Side-chain swaps in a minibinder against a Gordonia hydrolase

The target was an alpha/beta hydrolase family protein from Gordonia, or possibly one domain of it.

Target sequence: MSISGPLDMRYAVGHGNNRVITHVLGGTPRQVPARYDSVDPIRNLDPALPVTLFHGLADDDVDPTNSRRYATALDAAGGSAELHMFDGETHTSLVHRQSPSYTRILDRLTEITRTDIDELRDE

Starting binder sequence: MTNEEFLRRLEEIFDANAPDDEDFLEDMAELAEEIGWRLRYFAEINGLSLYEFEVNGVIVYFISFVSR

All structures and effects on binding described here were computed predictions, and none was measured.

With I59→L/F65→L, both in the binder's third strand, the predicted association improved. L59 kept the backbone hydrogen bonds to target M1 and P50 and the packing against target L49 and V51. L65 still met target P6 and I21 but no longer reached V20 or V24. Binder F62 gained contact with target M1, while binder V58 left target P50. These shifts did not clearly explain the gain. The variant became the current lead.

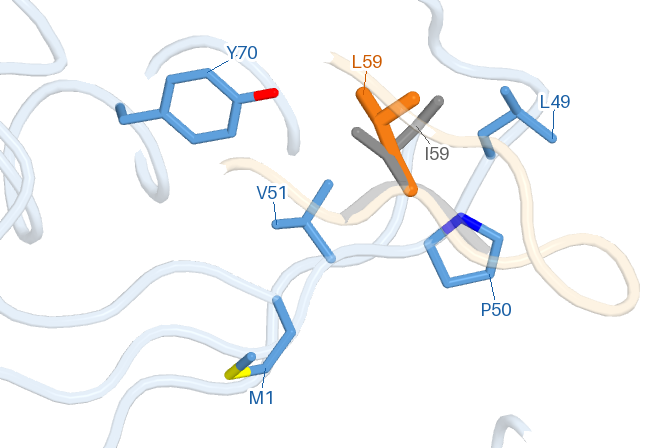
I59→L beside target M1, L49, P50 and V51, with the old side chain gray, the new one orange and target residues blue. Only one of the repeated predictions is pictured each time, with dashes for its possible hydrogen bonds; only those that persist from model to model count as bonds in the text.

The N3→L/V58→F variant, modelled with the target, seemed a far weaker binder. N3, in the binder's first helix, had rested against target R114, and V58, in its third strand, against target I112. No reliable pose emerged to show which of the more hydrophobic replacements was responsible.

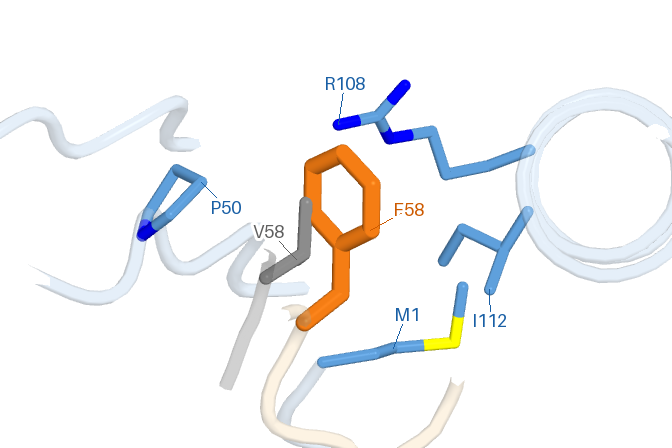
V58→F beside target P50, R108 and I112.

Under D20→R/L59→Y, predicted affinity fell sharply, and the binder could not be placed with confidence. The first swap reversed the charge of a loop residue that had hydrogen-bonded to target H91. The second put a bulky ring where leucine had fitted against target L49 and V51, possibly disturbing the backbone pairing.

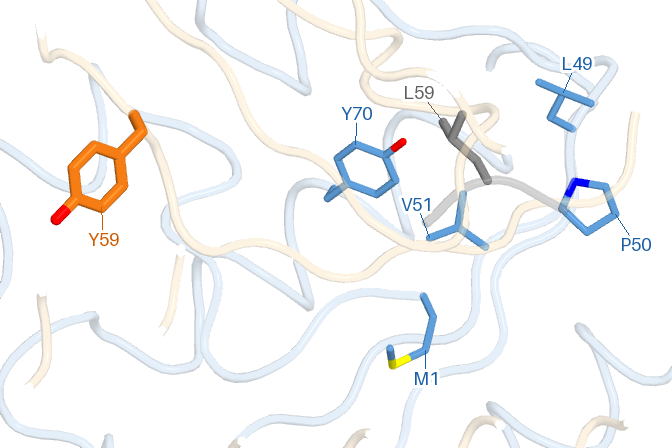
L59→Y laid onto the earlier pose, near target M1, L49, P50 and V51.

Computed against the current lead, F62→Y/R68→G was negative for binding. In the binder's third strand, F62 had packed against target M1, whereas the more polar tyrosine only grazed target M1 and L109. The terminal glycine lost arginine's faint contact with target H23. Elsewhere, binder Y41 lost a hydrogen bond to target S38, although binder L48 reached target M9.

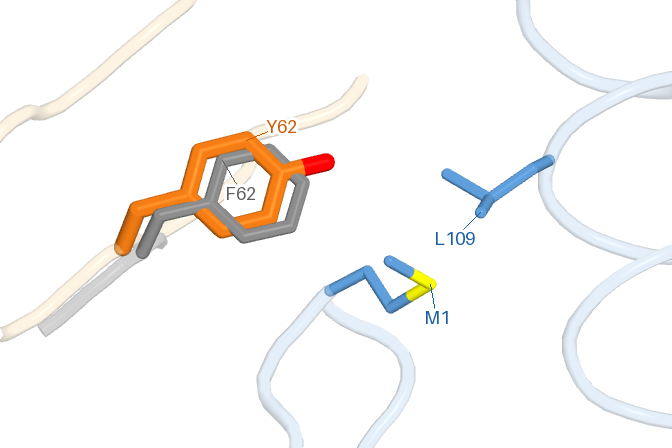
F62→Y beside target M1 and L109.

The next trial modelled F6→K/L59→F, which appeared to impair binding severely. In the binder's first helix, F6 had lain against target T110 and T113, a patch that a charged lysine might cover poorly. Phenylalanine at binder position 59 may also have crowded target L49 and V51. Without a dependable pose, both explanations remained conjecture.

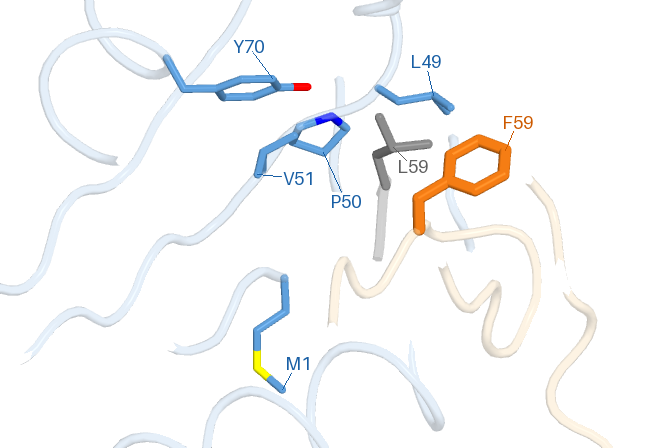
L59→F beside target M1, L49, V51 and Y70.

Given F14→I/V55→W, binding was expected to be greatly diminished, and no convincing complex formed. Binder F14 had reached from the first helix into a hydrophobic cluster including target V95, Y102, I105, L106 and L109. Isoleucine may have underfilled that space, while tryptophan may have been too large for the second-strand site where valine had met target I112.

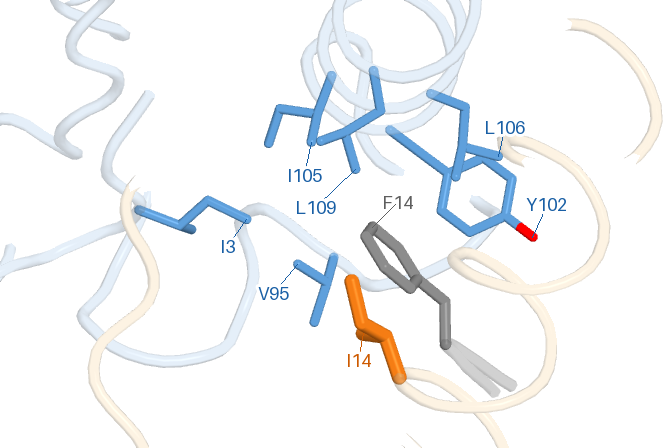
F14→I laid onto the earlier pose, among target V95, Y102, I105, L106 and L109.

With F14→Y/V55→M, the predicted association deteriorated greatly, again leaving the pose uncertain. Tyrosine preserved the ring but brought a hydroxyl, which is costly to bury without a partner, and methionine lengthened the side chain facing target I112. Both trials at this pair of positions suggested a close fit at one or both, but neither separated them.

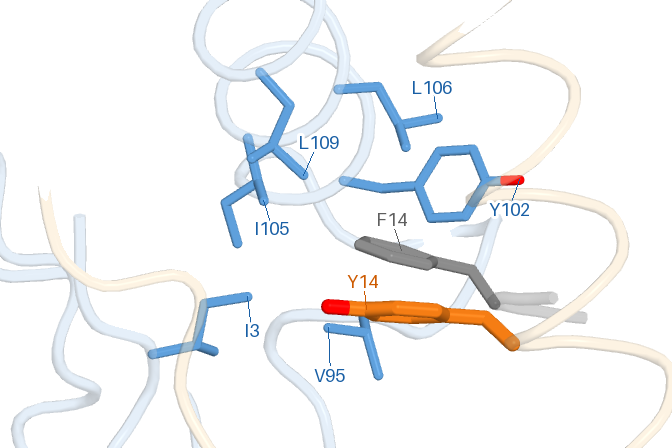
F14→Y laid onto the earlier pose, among target I3, V95, Y102 and L109.

The modelled L59→F/L65→D variant seemed a much weaker binder, with no settled placement. Aspartate put a charge where binder L65 had met the nonpolar target residues P6 and I21. Every aromatic replacement of binder L59 had now accompanied a large loss, though always alongside another swap.

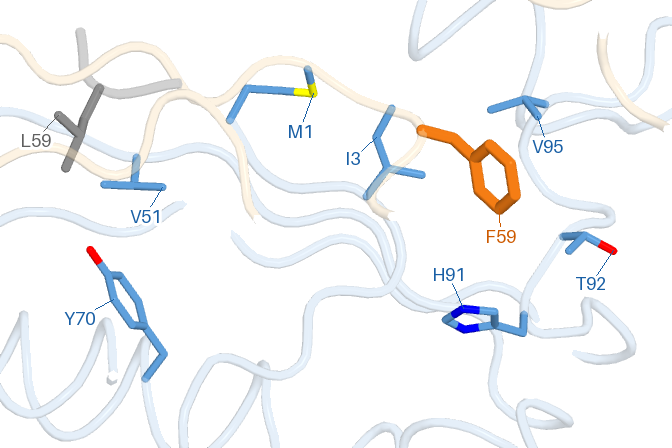
L59→F laid onto the earlier pose, with target M1, I3, V51 and Y70.

Under N3→K/Y61→L, predicted affinity hardly moved, and the current lead was retained. Binder K3 met target I117 instead of R114. In the third strand, L61 kept the backbone hydrogen bond to target M1 but gave up tyrosine's packing against target S2, P41 and Y70 and its hydrogen bond to Y70. Binder D15 and Y41 also lost hydrogen bonds to target Y102 and S38, respectively, while binder L48 gained target M9. Either the lost contacts mattered little or the new ones offset them.

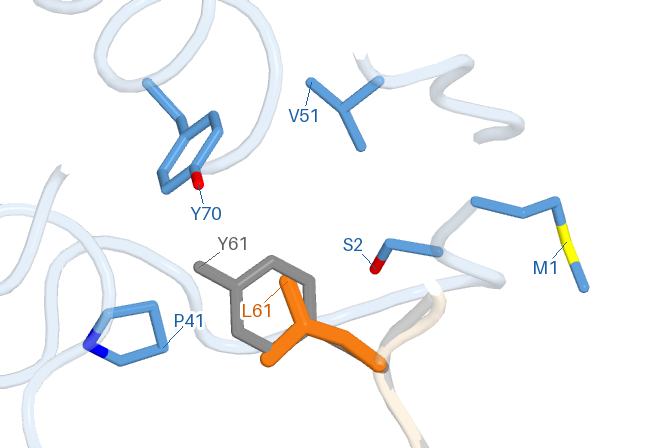
Y61→L beside target M1, S2, P41 and Y70.

Computed against the current lead, D20→G/Y41→P was strongly negative for binding and gave no trustworthy pose. Glycine removed the loop carboxylate that had bonded to target H91. Proline replaced the first-strand tyrosine that had bonded to target S38 and, lacking an amide hydrogen, may have disrupted the strand itself.

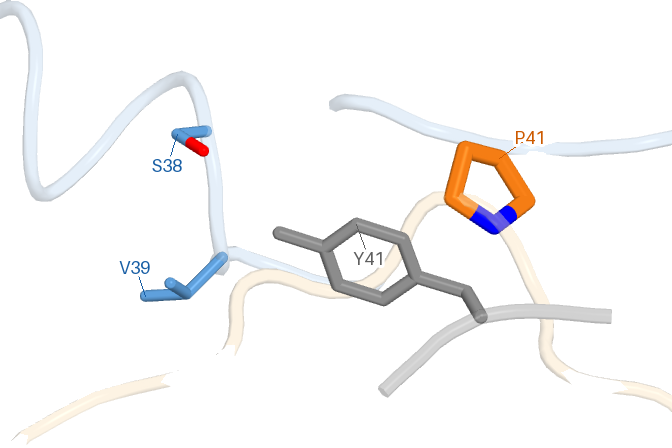
Y41→P laid onto the earlier pose, near target S38 and V39.

Modelling R40→Q/I45→L, both in the binder's first strand, indicated badly impaired binding and left the complex unresolved. R40 had formed a salt bridge with target D46 and lain against target L49, whereas I45 had only brushed target V24, L25 and V39. Loss of the positive charge was the more obvious explanation, but it was not tested alone.

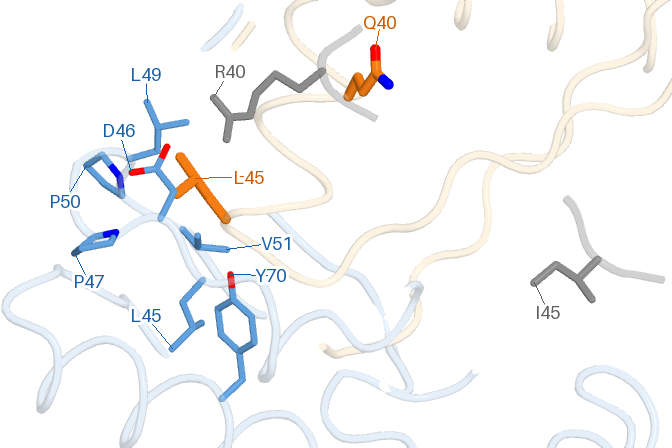
R40→Q/I45→L laid onto the earlier pose, with target D46, P47 and L49.

Given P19→Y/W37→L, much poorer binding was expected, and the binder found no reliable position. Both were loop residues: P19 had sat against target T92 and V95, and W37 had both packed against and hydrogen-bonded to target T113. Tyrosine exchanged proline's rigidity for bulk, and leucine had no side-chain donor, so either could have contributed.

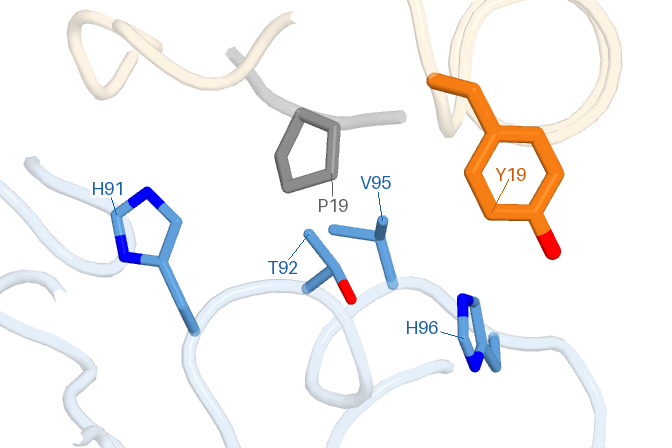
P19→Y laid onto the earlier pose, near target H91, T92, V95 and H96.

With F6→A/E11→R, both in the binder's first helix, the modelled association deteriorated. Alanine lost the ring's packing against target T110 and T113, and arginine made no lasting contact where glutamate had skimmed target R97, Y102 and L106. Binder L7 and L10 also came away from target L106, suggesting that the helix sat less snugly.

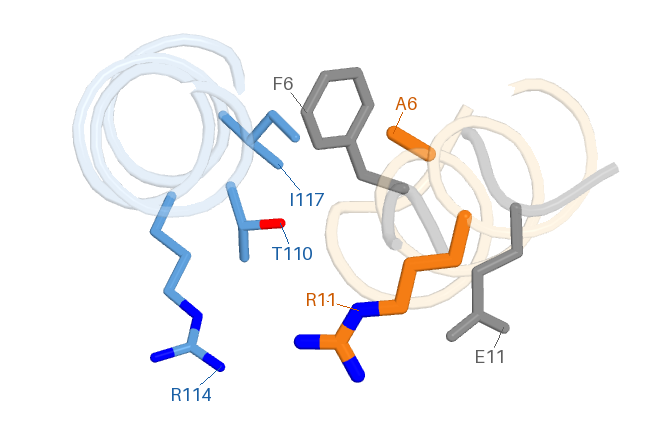
F6→A/E11→R with the old binder laid onto the new pose, near target T110, R114 and I117.

The Y41→L/Y61→I variant, modelled in complex, seemed a far weaker binder and had no well-defined pose. It lacked the two tyrosines that had hydrogen-bonded to target S38 and Y70. Because leucine had been tolerated at binder position 61, losing Y41 was the likelier cause, although isoleucine branches closer to the backbone and may have fitted differently.

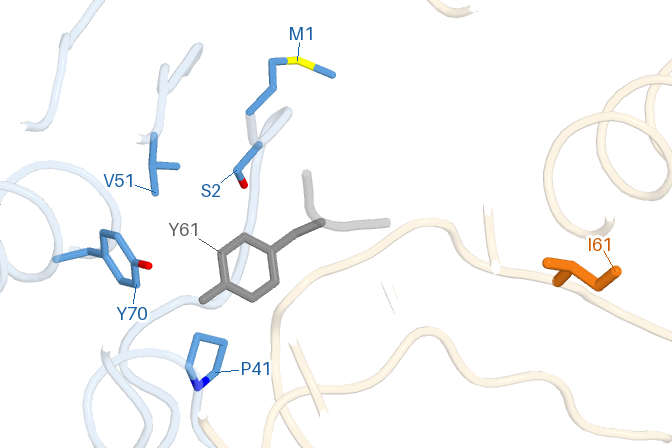
Y61→I laid onto the earlier pose, near target M1, S2, P41 and Y70.

Under P19→E/V58→F, predicted affinity rose, and the variant became the current lead. Binder E19 replaced proline's packing with hydrogen bonds to target T92 and H96, and binder D21 took over from D20 in bonding to target H91. The larger F58 kept contact with target I112 and also reached target P50. Either the polar pairing or the broader hydrophobic contact could have helped. Since F58 was accommodated here, the earlier loss with N3→L/V58→F may have arisen from L3, unless E19 was compensating.

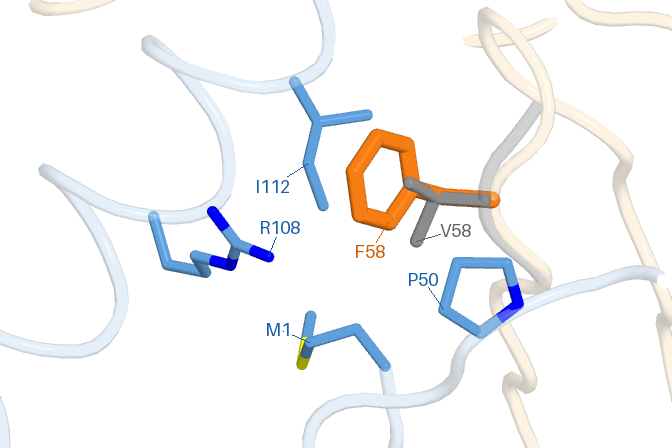
V58→F beside target M1, P50, R108 and I112.

Computed against the current lead, E11→D/N46→Y was strongly negative for binding, and the placement became doubtful. Aspartate shortened a helix side chain that had made only slight contact. Binder N46, in a loop, had rested on target V24 and hydrogen-bonded to its backbone, an arrangement the much larger tyrosine may have been unable to reproduce.

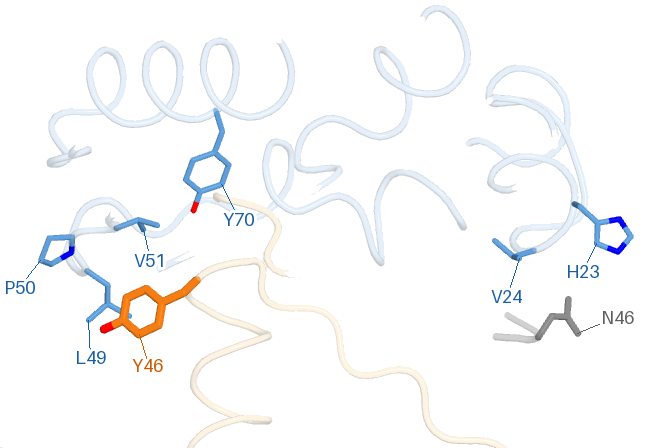
N46→Y laid onto the earlier pose, with target H23 and V24.

The next trial modelled D15→K/N46→G, which appeared to impair binding greatly and yielded no credible complex. In the first helix, binder D15 had formed a salt bridge with target R97 and a hydrogen bond with target Y102. Lysine may have repelled that arginine, while glycine left no side chain to meet target V24.

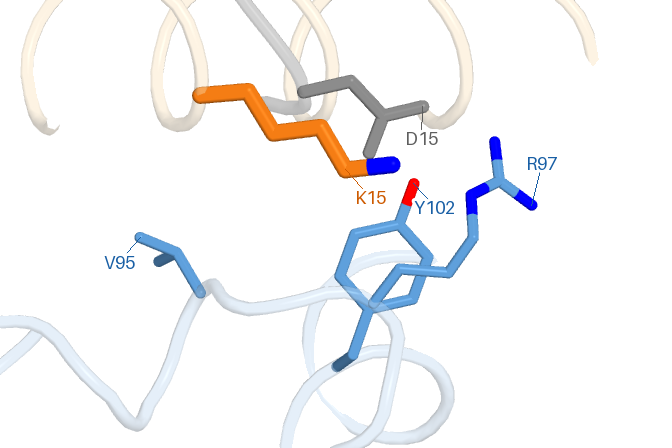
D15→K laid onto the earlier pose, near target V95, R97 and Y102.

Given E19→F/L65→F, sharply diminished binding was expected, and the pose was indeterminate. Phenylalanine could not replace glutamate's hydrogen bonds to target T92 and H96. The starting binder had accommodated F65 against target P6 and I21, so suspicion fell more on position 19, where tyrosine had also accompanied a large loss.

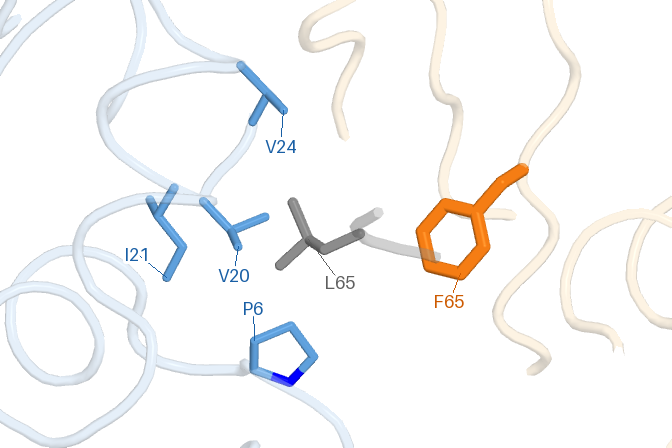
L65→F laid onto the earlier pose, near target P6, V20, I21 and V24.

With L7→K/E11→L, both in the binder's first helix, the predicted association deteriorated. K7 traded leucine's contact with target L106 for a salt bridge to target D107, and L11 settled against target Y102. The new contacts may not have repaid the lost packing, since exposed salt bridges often contribute little.

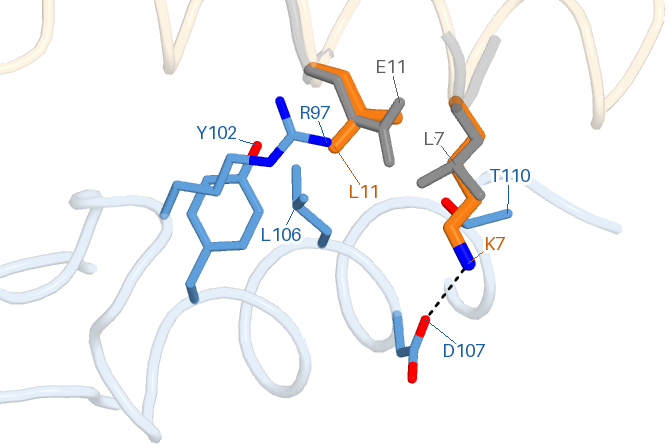
L7→K/E11→L beside target Y102, L106 and D107.

The best design overall carried I59→L/F65→L and P19→E/V58→F. It was predicted to bind far better than the starting binder, with a confidently modelled interface.

Final binder sequence: MTNEEFLRRLEEIFDANAEDDEDFLEDMAELAEEIGWRLRYFAEINGLSLYEFEVNGFLVYFISLVSR

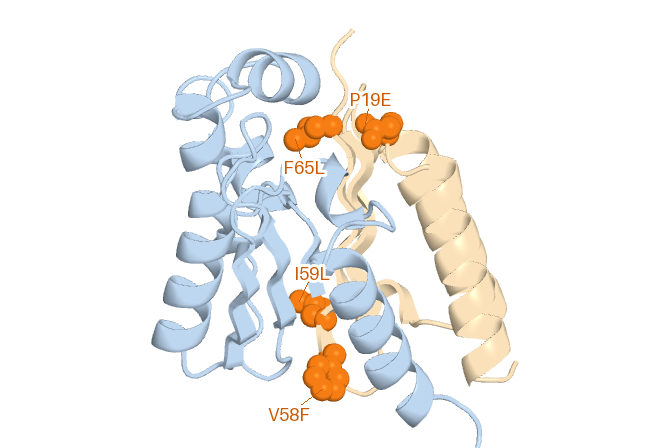
The final complex, with the target pale blue, the binder pale orange and the side chains that differ from the start as orange spheres.

Taken together, the predictions favoured a binder helix presenting hydrophobic F6, L7, L10 and F14 to the target surface around L106, L109 and T110, and a third strand whose backbone paired with target M1 and P50. Along that strand they favoured leucine at 59 and 65 and accommodated phenylalanine at 58, while position 61 accepted tyrosine or leucine. The preferred polar contacts joined binder D15 to target R97, E19 to target T92 and H96, R40 to target D46, Y41 to target S38 and N46 to the backbone of target V24. They disfavoured variants with aromatic rings at binder positions 19 or 59, charges at 6, 7 or 65, or a replaced F14 together with extra bulk at 55. Because every trial combined two swaps, each preference for a single position remained an inference.